The target is a protein containing an NTP pyrophosphohydrolase MazG-like domain: MCKIKTLILSIYTKEFRKEGSSFMDKKNNNSDDMTLKEVQYLIKRIEKGTLDETKDDKIKQNKKENGQRLVLKLIEEFGELAENIRKNVRYNGENIKGTIEEEVFDVFYYIIAIANDYEIDLEKIFYIKDELNEVKYGREFSIYEAREKWKNMKK

The starting design is a 68-residue minibinder: DEAEAYLASLLAQYKAKIKALRLRFDKVVANGGGDDDTEEILDEIMREAYDVVRKYFSLFREVARENQ

A model of the two together, with the target as the first chain:
Amino acid sequence: MCKIKTLILSIYTKEFRKEGSSFMDKKNNNSDDMTLKEVQYLIKRIEKGTLDETKDDKIKQNKKENGQRLVLKLIEEFGELAENIRKNVRYNGENIKGTIEEEVFDVFYYIIAIANDYEIDLEKIFYIKDELNEVKYGREFSIYEAREKWKNMKK
Amino acid sequence: DEAEAYLASLLAQYKAKIKALRLRFDKVVANGGGDDDTEEILDEIMREAYDVVRKYFSLFREVARENQ
């Protein structure tokens, strides 16, 4: 583990310094962007690996228990997020611990993990909810037009 | 100011209570997860967690309203 982890960190650190000068090139490449489906897959893989690596099979077995575990983690991270927003602590590129960025990601991670546990296609649900909310709140703009605008901005 | 200090105290209390419930949950699972008696204990912990969330979020909203 130490040798592989050290190698990965070395490669990652080297790429970050190099990428700092080429950030604009990657920002403009739409084919390199992760989709919501890819994010769901990656977090599913991370969570599955965590469960597979635990020696305590009791933690892994019950779907209801796992959902409860994830909700407890989520509401704990929500408290951390609320505190970090209150303190207004931002990530400055050096240490992500205790920042708003860290806790936004941690909340996001657990929401996605819960969605994966229930096999929820978040992209599909987004559009279903958008239709309901458009009617409920009388929204005048179209998310389909907004998405097309987004695609054109990336060109 | 006084409102900011009170909010910080409420958040600290919330965080401590949720963390304690999470640690208790994890310990129960480690000792006997998956059986019916364990499930009942875990359900009670989750009901306590709901009560904590409801109480503290009501208090957070009250602080926010008073400082508008």
């Amino acid at each position: 583990m130490c040798k592989i982890k050290t190698l990965i960190l070395s490669i990652y650190t080297k790429e970050f310094r190099k990428e700092g000068s080429s950030f604009m090139d990657k920002k403009n490449n739409n084919s390199d962007d992760m989709t919501l489906k890819e994010v769901q897959y990656l977090i599913k893989r991370i969570e599955k690996g965590t469960l597979d690596e635990t020696k305590d099979d009791k933690i892994k077995q019950n779907k209801k228990e796992n959902g409860q575990r994830l909700v407890l983690k989520l509401i704990e991270e929500f408290g951390e997020l609320a505190e970090n927003i209150r303190k207004n602590v931002r990530y400055n590129g050096e240490n992500i611990k205790g920042t708003i960025e860290e806790e936004v990601f941690d909340v996001f991670y657990y929401i996605i993990a819960i969605a994966n546990d229930y096999e929820i296609d978040l992209e599909k649900i987004f559009y279903i909810k958008d239709e309901l909310n458009e009617v409920k709140y009388g929204r005048e703009f179209s998310i389909y037009e907004a998405r097309e605008k987004w695609k054109n901005m990336k060109k | 100011d006084e409102a900011e200090a009170y909010l910080a105290s409420l958040l600290a209390q919330y965080k401590a209570k949720i963390k304690a419930l999470r640690l208790r949950f994890d310990k129960v699972v480690a000792n006997g997860g998956g059986d019916d008696d364990t499930e009942e204990i875990l359900d009670e912990i989750m009901r306590e967690a709901y009560d904590v969330v409801r109480k503290y979020f009501s208090l957070f909203r009250e602080v926010a309203r008073e400082n508008q």

The site is a helical stretch of the target from K64 to R86, where hydrophobic V71, L72, I75 and F78 lie among charged residues. Two binder helices, joined by a short loop, rest against it. Every structure and binding effect here is computed, not measured. Each variant is made from the best design so far, the incumbent.

## Variant 1: G34->Y, M46->Y, V53->D

The backbone of binder loop residue G34 hydrogen-bonds to target E65. In helix 2, M46 lies against target Q68, V71 and L72, and V53 against I75. This variant is predicted to bind less avidly than the incumbent.

Y34 reaches target K58 and N62, and Y46 keeps methionine's partners. D53 only grazes target I75, whose backbone loses its hydrogen bond with binder Y14. A charge probably suits this hydrophobic spot poorly.

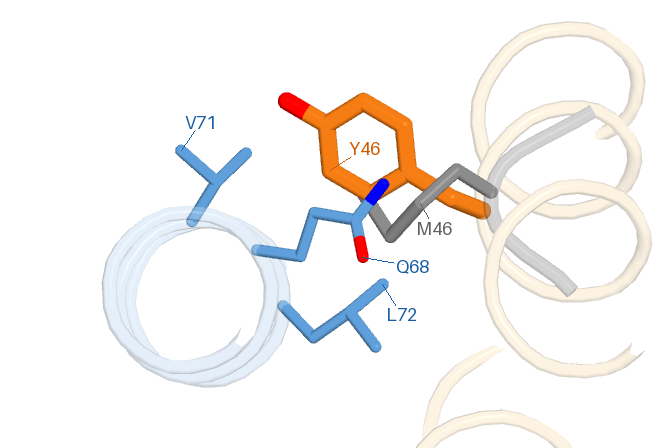
M46->Y beside target Q68, V71 and L72, with the old side chain gray, the new one orange and target residues blue. These views use one predicted model apiece and draw its polar contacts as dashes; the discussion ignores those that don't recur across predictions.

## Variant 2: R22->A, F25->Q, G33->K

In helix 1, R22 forms a salt bridge with target E76, and F25 covers target Q68, R69 and L72. Loop residue G33 skims target K58 and E65. Predicted binding trails the incumbent's by far.

No reliable pose emerges. Removing both a salt bridge and an aromatic ring plausibly hollows out the middle of the interface.

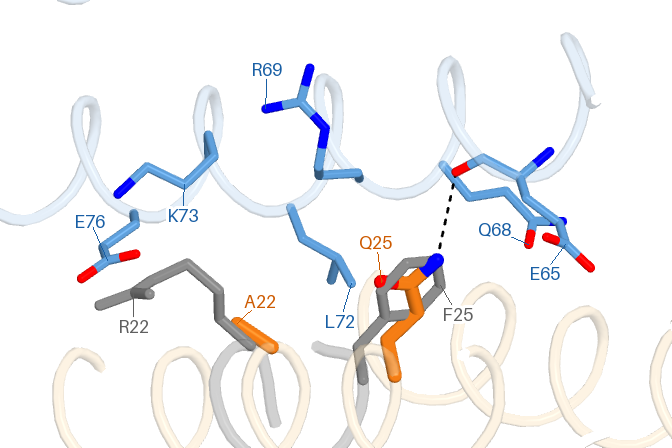
F25->Q and R22->A with target Q68, R69, L72, K73 and E76.

## Variant 3: L11->A, G32->E

L11 in helix 1 rests on target A82, while G32 in the loop brushes target K58. The way I see it, these replacements are a loss for predicted binding.

A11 just grazes target E83, and binder G34 loses its hydrogen bond. Alanine is probably too short to fill leucine's space.

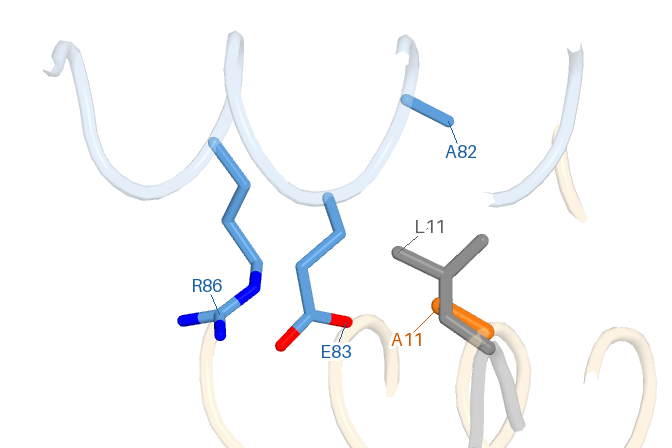
L11->A with target A82, E83 and R86.

## Variant 4: Y14->F, R22->Q, G33->D

Y14 in helix 1 hydrogen-bonds to the backbone of target I75, R22 pairs with target E76, and G33 makes only glancing contact. The modelled binder should bind far less avidly than the incumbent.

Its placement is uncertain. Phenylalanine lacks tyrosine's hydroxyl and glutamine lacks arginine's charge, so either could be responsible.

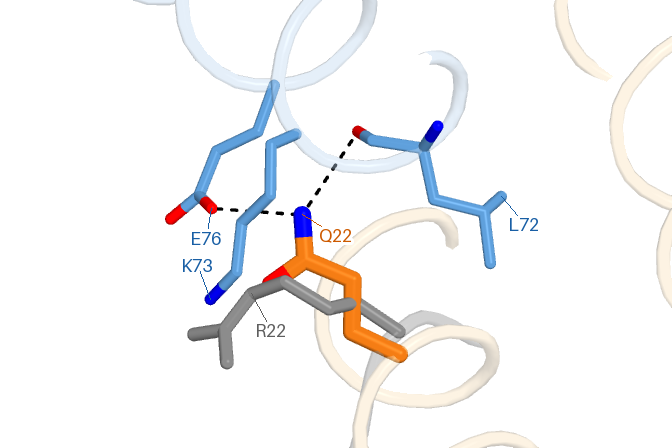
R22->Q with target L72, K73 and E76.

## Variant 5: R22->L, E39->H

R22 bridges to target E76, and E39 in helix 2 to target K64. Computed binding falls far behind the incumbent's.

There is no trustworthy pose to inspect, but giving up both charge pairs is a likely cause.

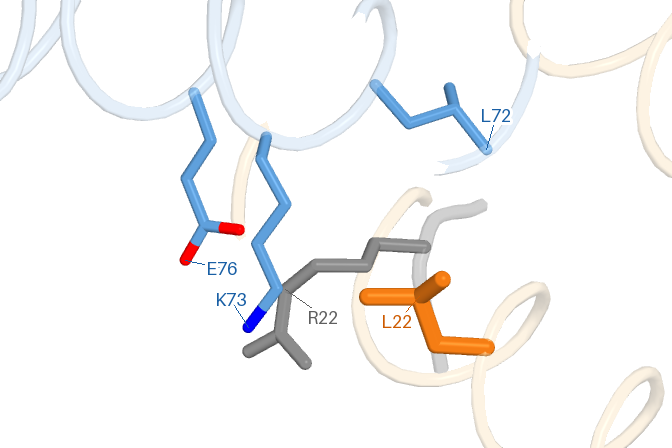
R22->L, laid onto the incumbent's pose, with target L72, K73 and E76.

## Variant 6: K19->R, A30->G

In helix 1, K19 grazes target E76 and A30 grazes target D56. I read the prediction as a non-event for binding, and the incumbent stays.

R19 gains a salt bridge with target E76, while binder G34 loses its hydrogen bond. The effects may cancel.

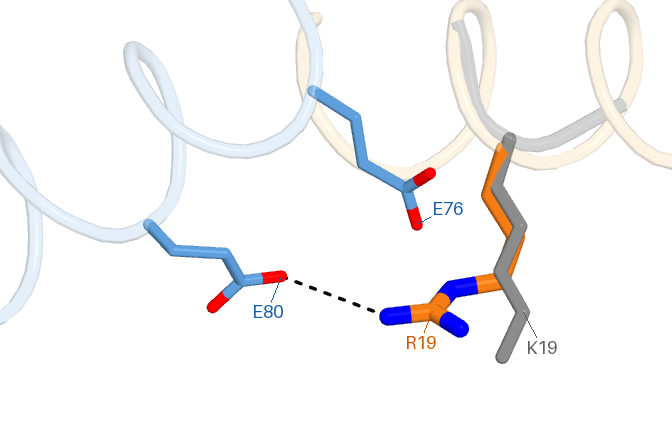
K19->R with target E76 and E80.

## Variant 7: E39->D, L42->M, S58->E

Along binder helix 2, E39 pairs with target K64, L42 leans on target E65, and S58 has no lasting contact. This variant is expected to bind much less avidly than the incumbent.

It cannot be placed with confidence. Aspartate keeps the charge but is one carbon shorter, perhaps too short to reach target K64.

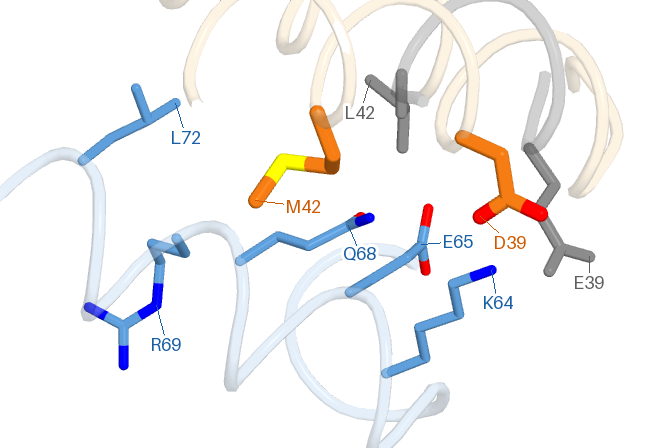
L42->M and E39->D, laid onto the incumbent's pose, with target K64, E65 and Q68.

## Variant 8: N31->W, L42->K, M46->L

N31 ends helix 1 without a steady partner, L42 meets target E65, and M46 covers target Q68, V71 and L72. Predicted binding resembles that of the incumbent, which is kept.

K42 forms a salt bridge with target E65, and W31 stays free. L46 loses target V71, and binder V29 leaves target I59, possibly offsetting the new bridge.

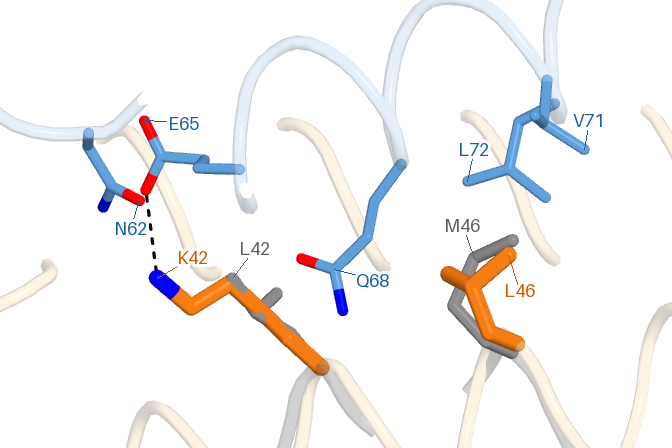
M46->L and L42->K with target E65, Q68, V71 and L72.

## Variant 9: K15->Y, I18->M, A30->Y

In helix 1, K15 lies over target G79 and bridges to E80, I18 sits on target I75 and E76, and A30 brushes target D56. To my eye, this is a large loss for predicted binding.

The pose is unresolved. A bulky ring at 15 or a longer chain at 18 might crowd the target helix.

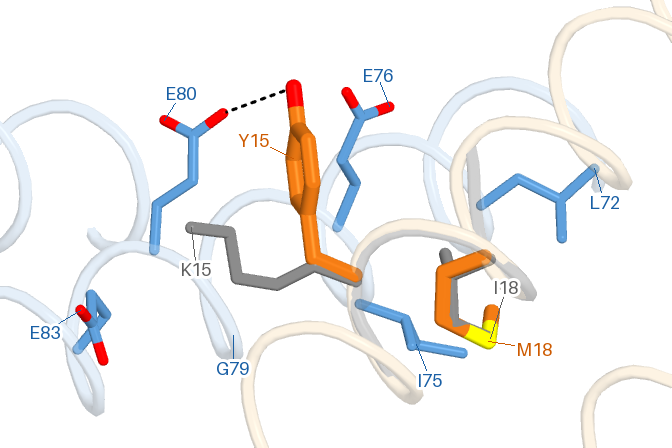
K15->Y and I18->M with target I75, E76, G79 and E80.

## Variant 10: K19->M, A30->E

K19 and A30 lightly touch target E76 and D56, respectively. The prediction is that this binder holds on less avidly than the incumbent.

M19 still grazes target E76, and E30 has no steady partner. The contacts explain little, though making the binder more negative near acidic target residues may hurt.

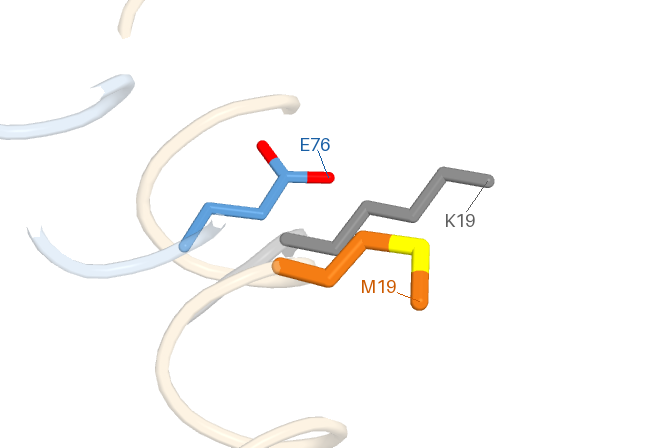
K19->M with target E76.

## Variant 11: E4->D, F25->Y, L42->V

E4, early in helix 1, bridges to target R86. F25 covers target Q68, R69 and L72, and L42 meets target E65. Modelled binding lags far behind the incumbent's.

No dependable pose shows why. Shorter side chains at 4 and 42 may lose reach, or the added hydroxyl at 25 may not fit.

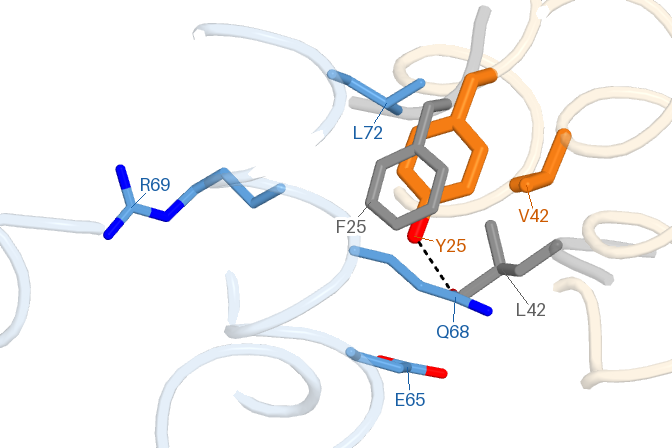
F25->Y and L42->V with target E65, Q68, R69 and L72.

## Variant 12: E39->D, D43->L

E39 and D43 in helix 2 both bridge to target K64, and D43 also hydrogen-bonds to target Q68. As I see it, predicted binding takes a heavy loss.

The binder finds no convincing position. Leucine can make neither of aspartate's polar interactions, and shortening E39 probably loosens the hold on target K64 further.

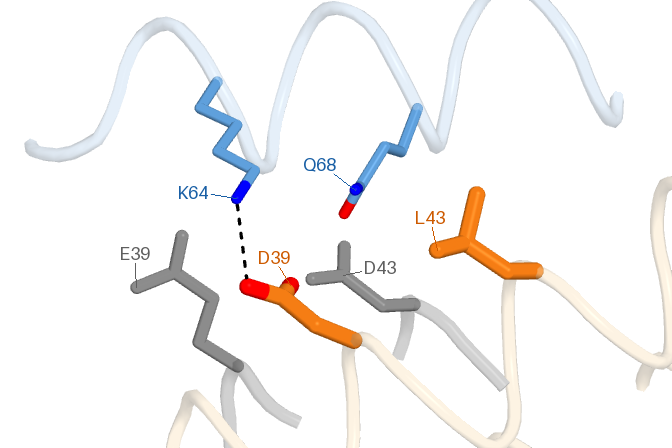
E39->D and D43->L with target K64 and Q68.

## Variant 13: K19->R, V29->N

K19 skims target E76, and V29, late in helix 1, nestles against target I59. This variant is predicted to bind less avidly than the incumbent.

R19 makes no salt bridge this time, and N29 merely brushes target E65. Binder G34 and V53 lose their hold on target E65 and I75, suggesting that a polar residue at 29 may shift the fit.

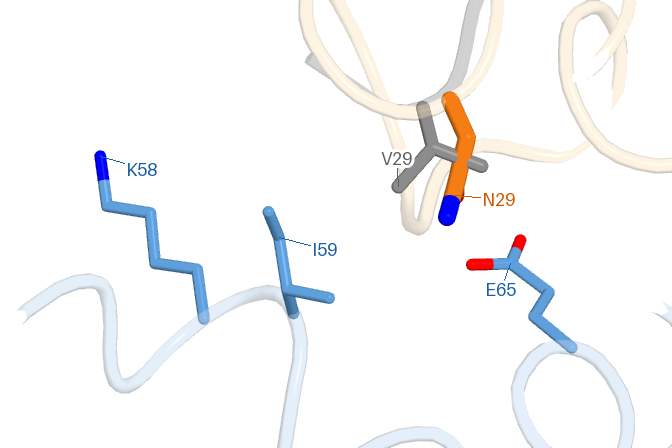
V29->N with target K58, I59 and E65.

## Variant 14: L7->G, K19->R

L7 in helix 1 lies along target R86, and K19 grazes target E76. Computed binding falls far short of the incumbent's.

The pose is unreliable. Since variant 6 tolerates R19, I suspect the glycine, which removes packing and tends to destabilize helices.

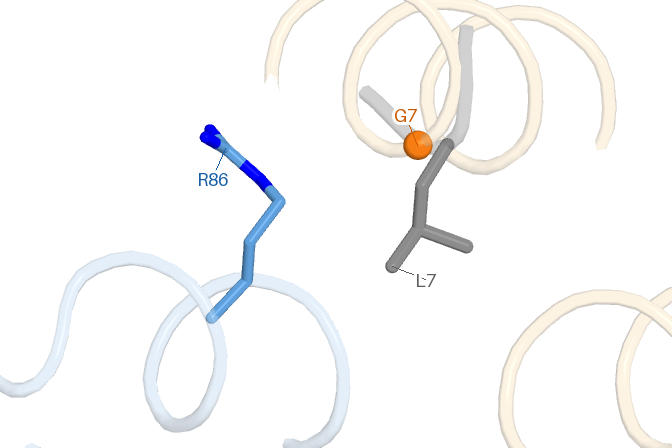
L7->G with target R86.

## Variant 15: F25->M, F57->Y

F25 covers target Q68, R69 and L72, while F57 in binder helix 2 meets target F78. I count this as a major loss for predicted binding.

Without a firm pose, the cause is open. Methionine lacks the flat ring, and tyrosine brings a hydroxyl to a hydrophobic contact.

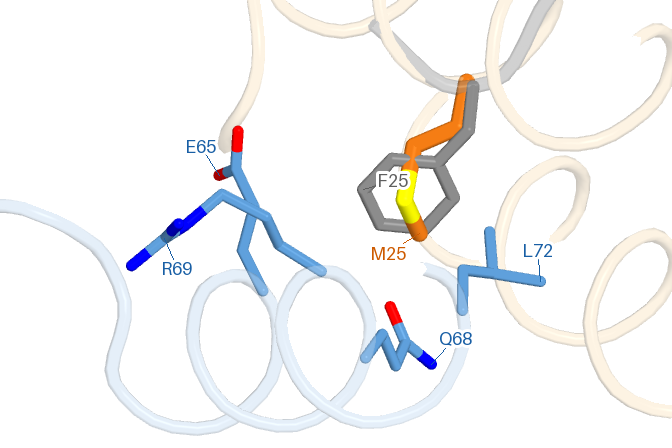
F25->M with target E65, Q68, R69 and L72.

## Variant 16: L11->M, L42->S, A49->I

L11 rests on target A82 and L42 on target E65, while A49 in helix 2 just reaches target L72 and I75. This binder is expected to bind far less avidly than the incumbent.

Its position is again uncertain. Isoleucine at 49 could be too large for the gap, though the other replacements may contribute.

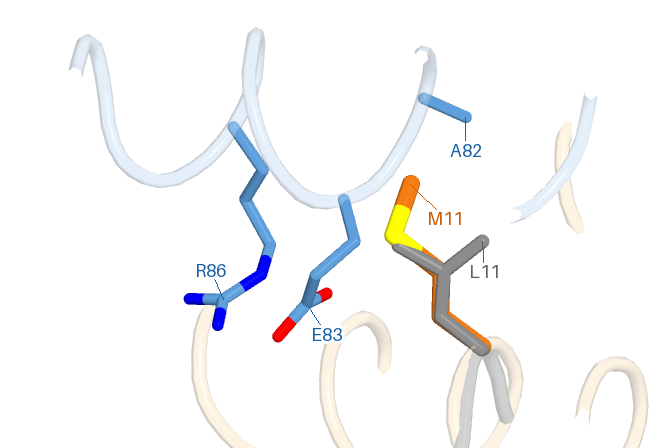
L11->M with target A82, E83 and R86.

## Variant 17: K15->S, N31->W, L42->N

K15 bridges to target E80, N31 has no steady partner, and L42 leans on target E65. Predicted binding surpasses the incumbent's, so all three replacements carry forward.

S15 gives up the bridge and only grazes target G79, and W31 remains free. N42 hydrogen-bonds to target E65, which binder F25 now contacts too. A polar partner may suit that glutamate, but its contribution is not isolated.

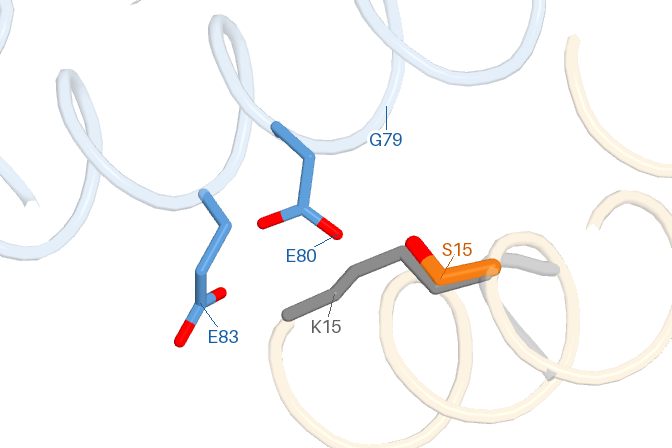
K15->S with target G79, E80 and E83.

## Variant 18: S15->R, I18->T

In the new incumbent, S15 skims target G79 and I18 sits on target I75 and E76. The way I see it, this is a gain for predicted binding, and both replacements are kept.

R15 stretches across target G79 and forms salt bridges with E80 and E83. T18 retains isoleucine's partners, while binder R22 loses packing against target E76 but keeps its bridge. Arginine's broad charged tip probably suits the acidic patch, although threonine may help too.

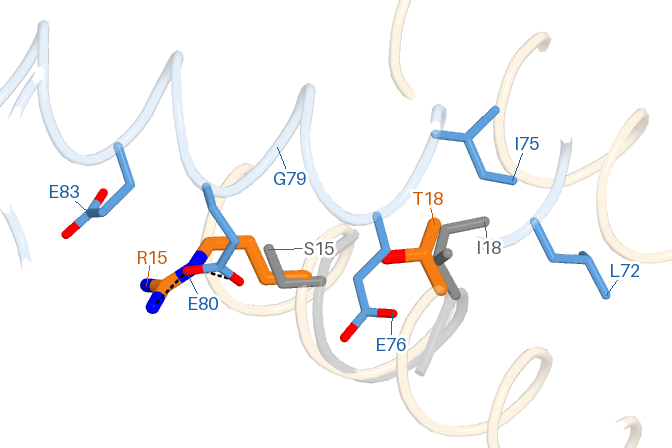
S15->R and I18->T with target I75, E76, G79, E80 and E83.

## Variant 19: R15->K, R22->N, W31->M

R15 bridges to target E80 and E83, R22 bridges to target E76 despite the like charge of nearby target K73, and W31 is free. This variant is predicted to bind far less avidly than the incumbent.

K15 loses the bridge to target E83. N22 hydrogen-bonds to target E76 and the backbone of L72, and M31 stays free. Neutral hydrogen bonds apparently cannot make up for the lost charge pairs.

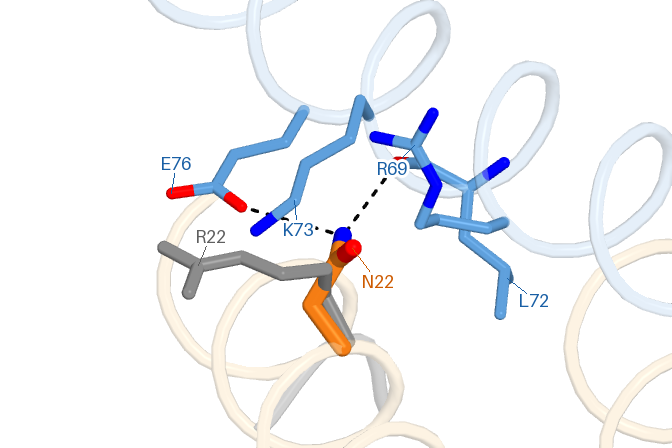
R22->N with target R69, L72, K73 and E76.

## What the predictions favor

The best design is variant 18, with K15->R, I18->T, N31->W and L42->N relative to the start and far better predicted binding: DEAEAYLASLLAQYRAKTKALRLRFDKVVAWGGGDDDTEEINDEIMREAYDVVRKYFSLFREVARENQ

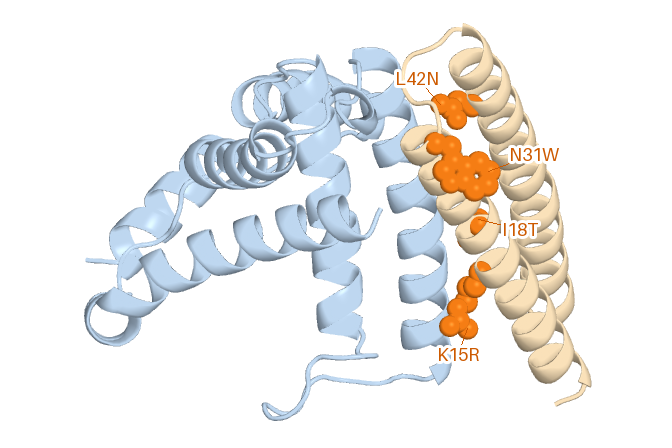
The final complex, with the target pale blue, the binder pale orange and side chains that differ from the start as orange spheres.

The predictions favor hydrophobic packing flanked by matched charges, though replacements always come in groups, so individual roles are inferred. Binder F25 and M46 cover target L72, V53 and F57 meet target I75 and F78, and L7 and L11 cover target R86 and A82. Binder Y14 adds a hydrogen bond to the backbone of target I75.

Around this packing, the favored binder has arginine at 15 for target E80 and E83, and at 22 for target E76. It has acids at 39 and 43 for target K64, and at 4 for target R86. Threonine fits at 18, and asparagine at 42 gives target E65 a polar partner.

The predictions argue against replacing binder R22, F25 or E39, since every variant that does so fares far worse, even with similar side chains. They also disfavor variants that trim L7 or L11, or put polar residues at 29 or 53.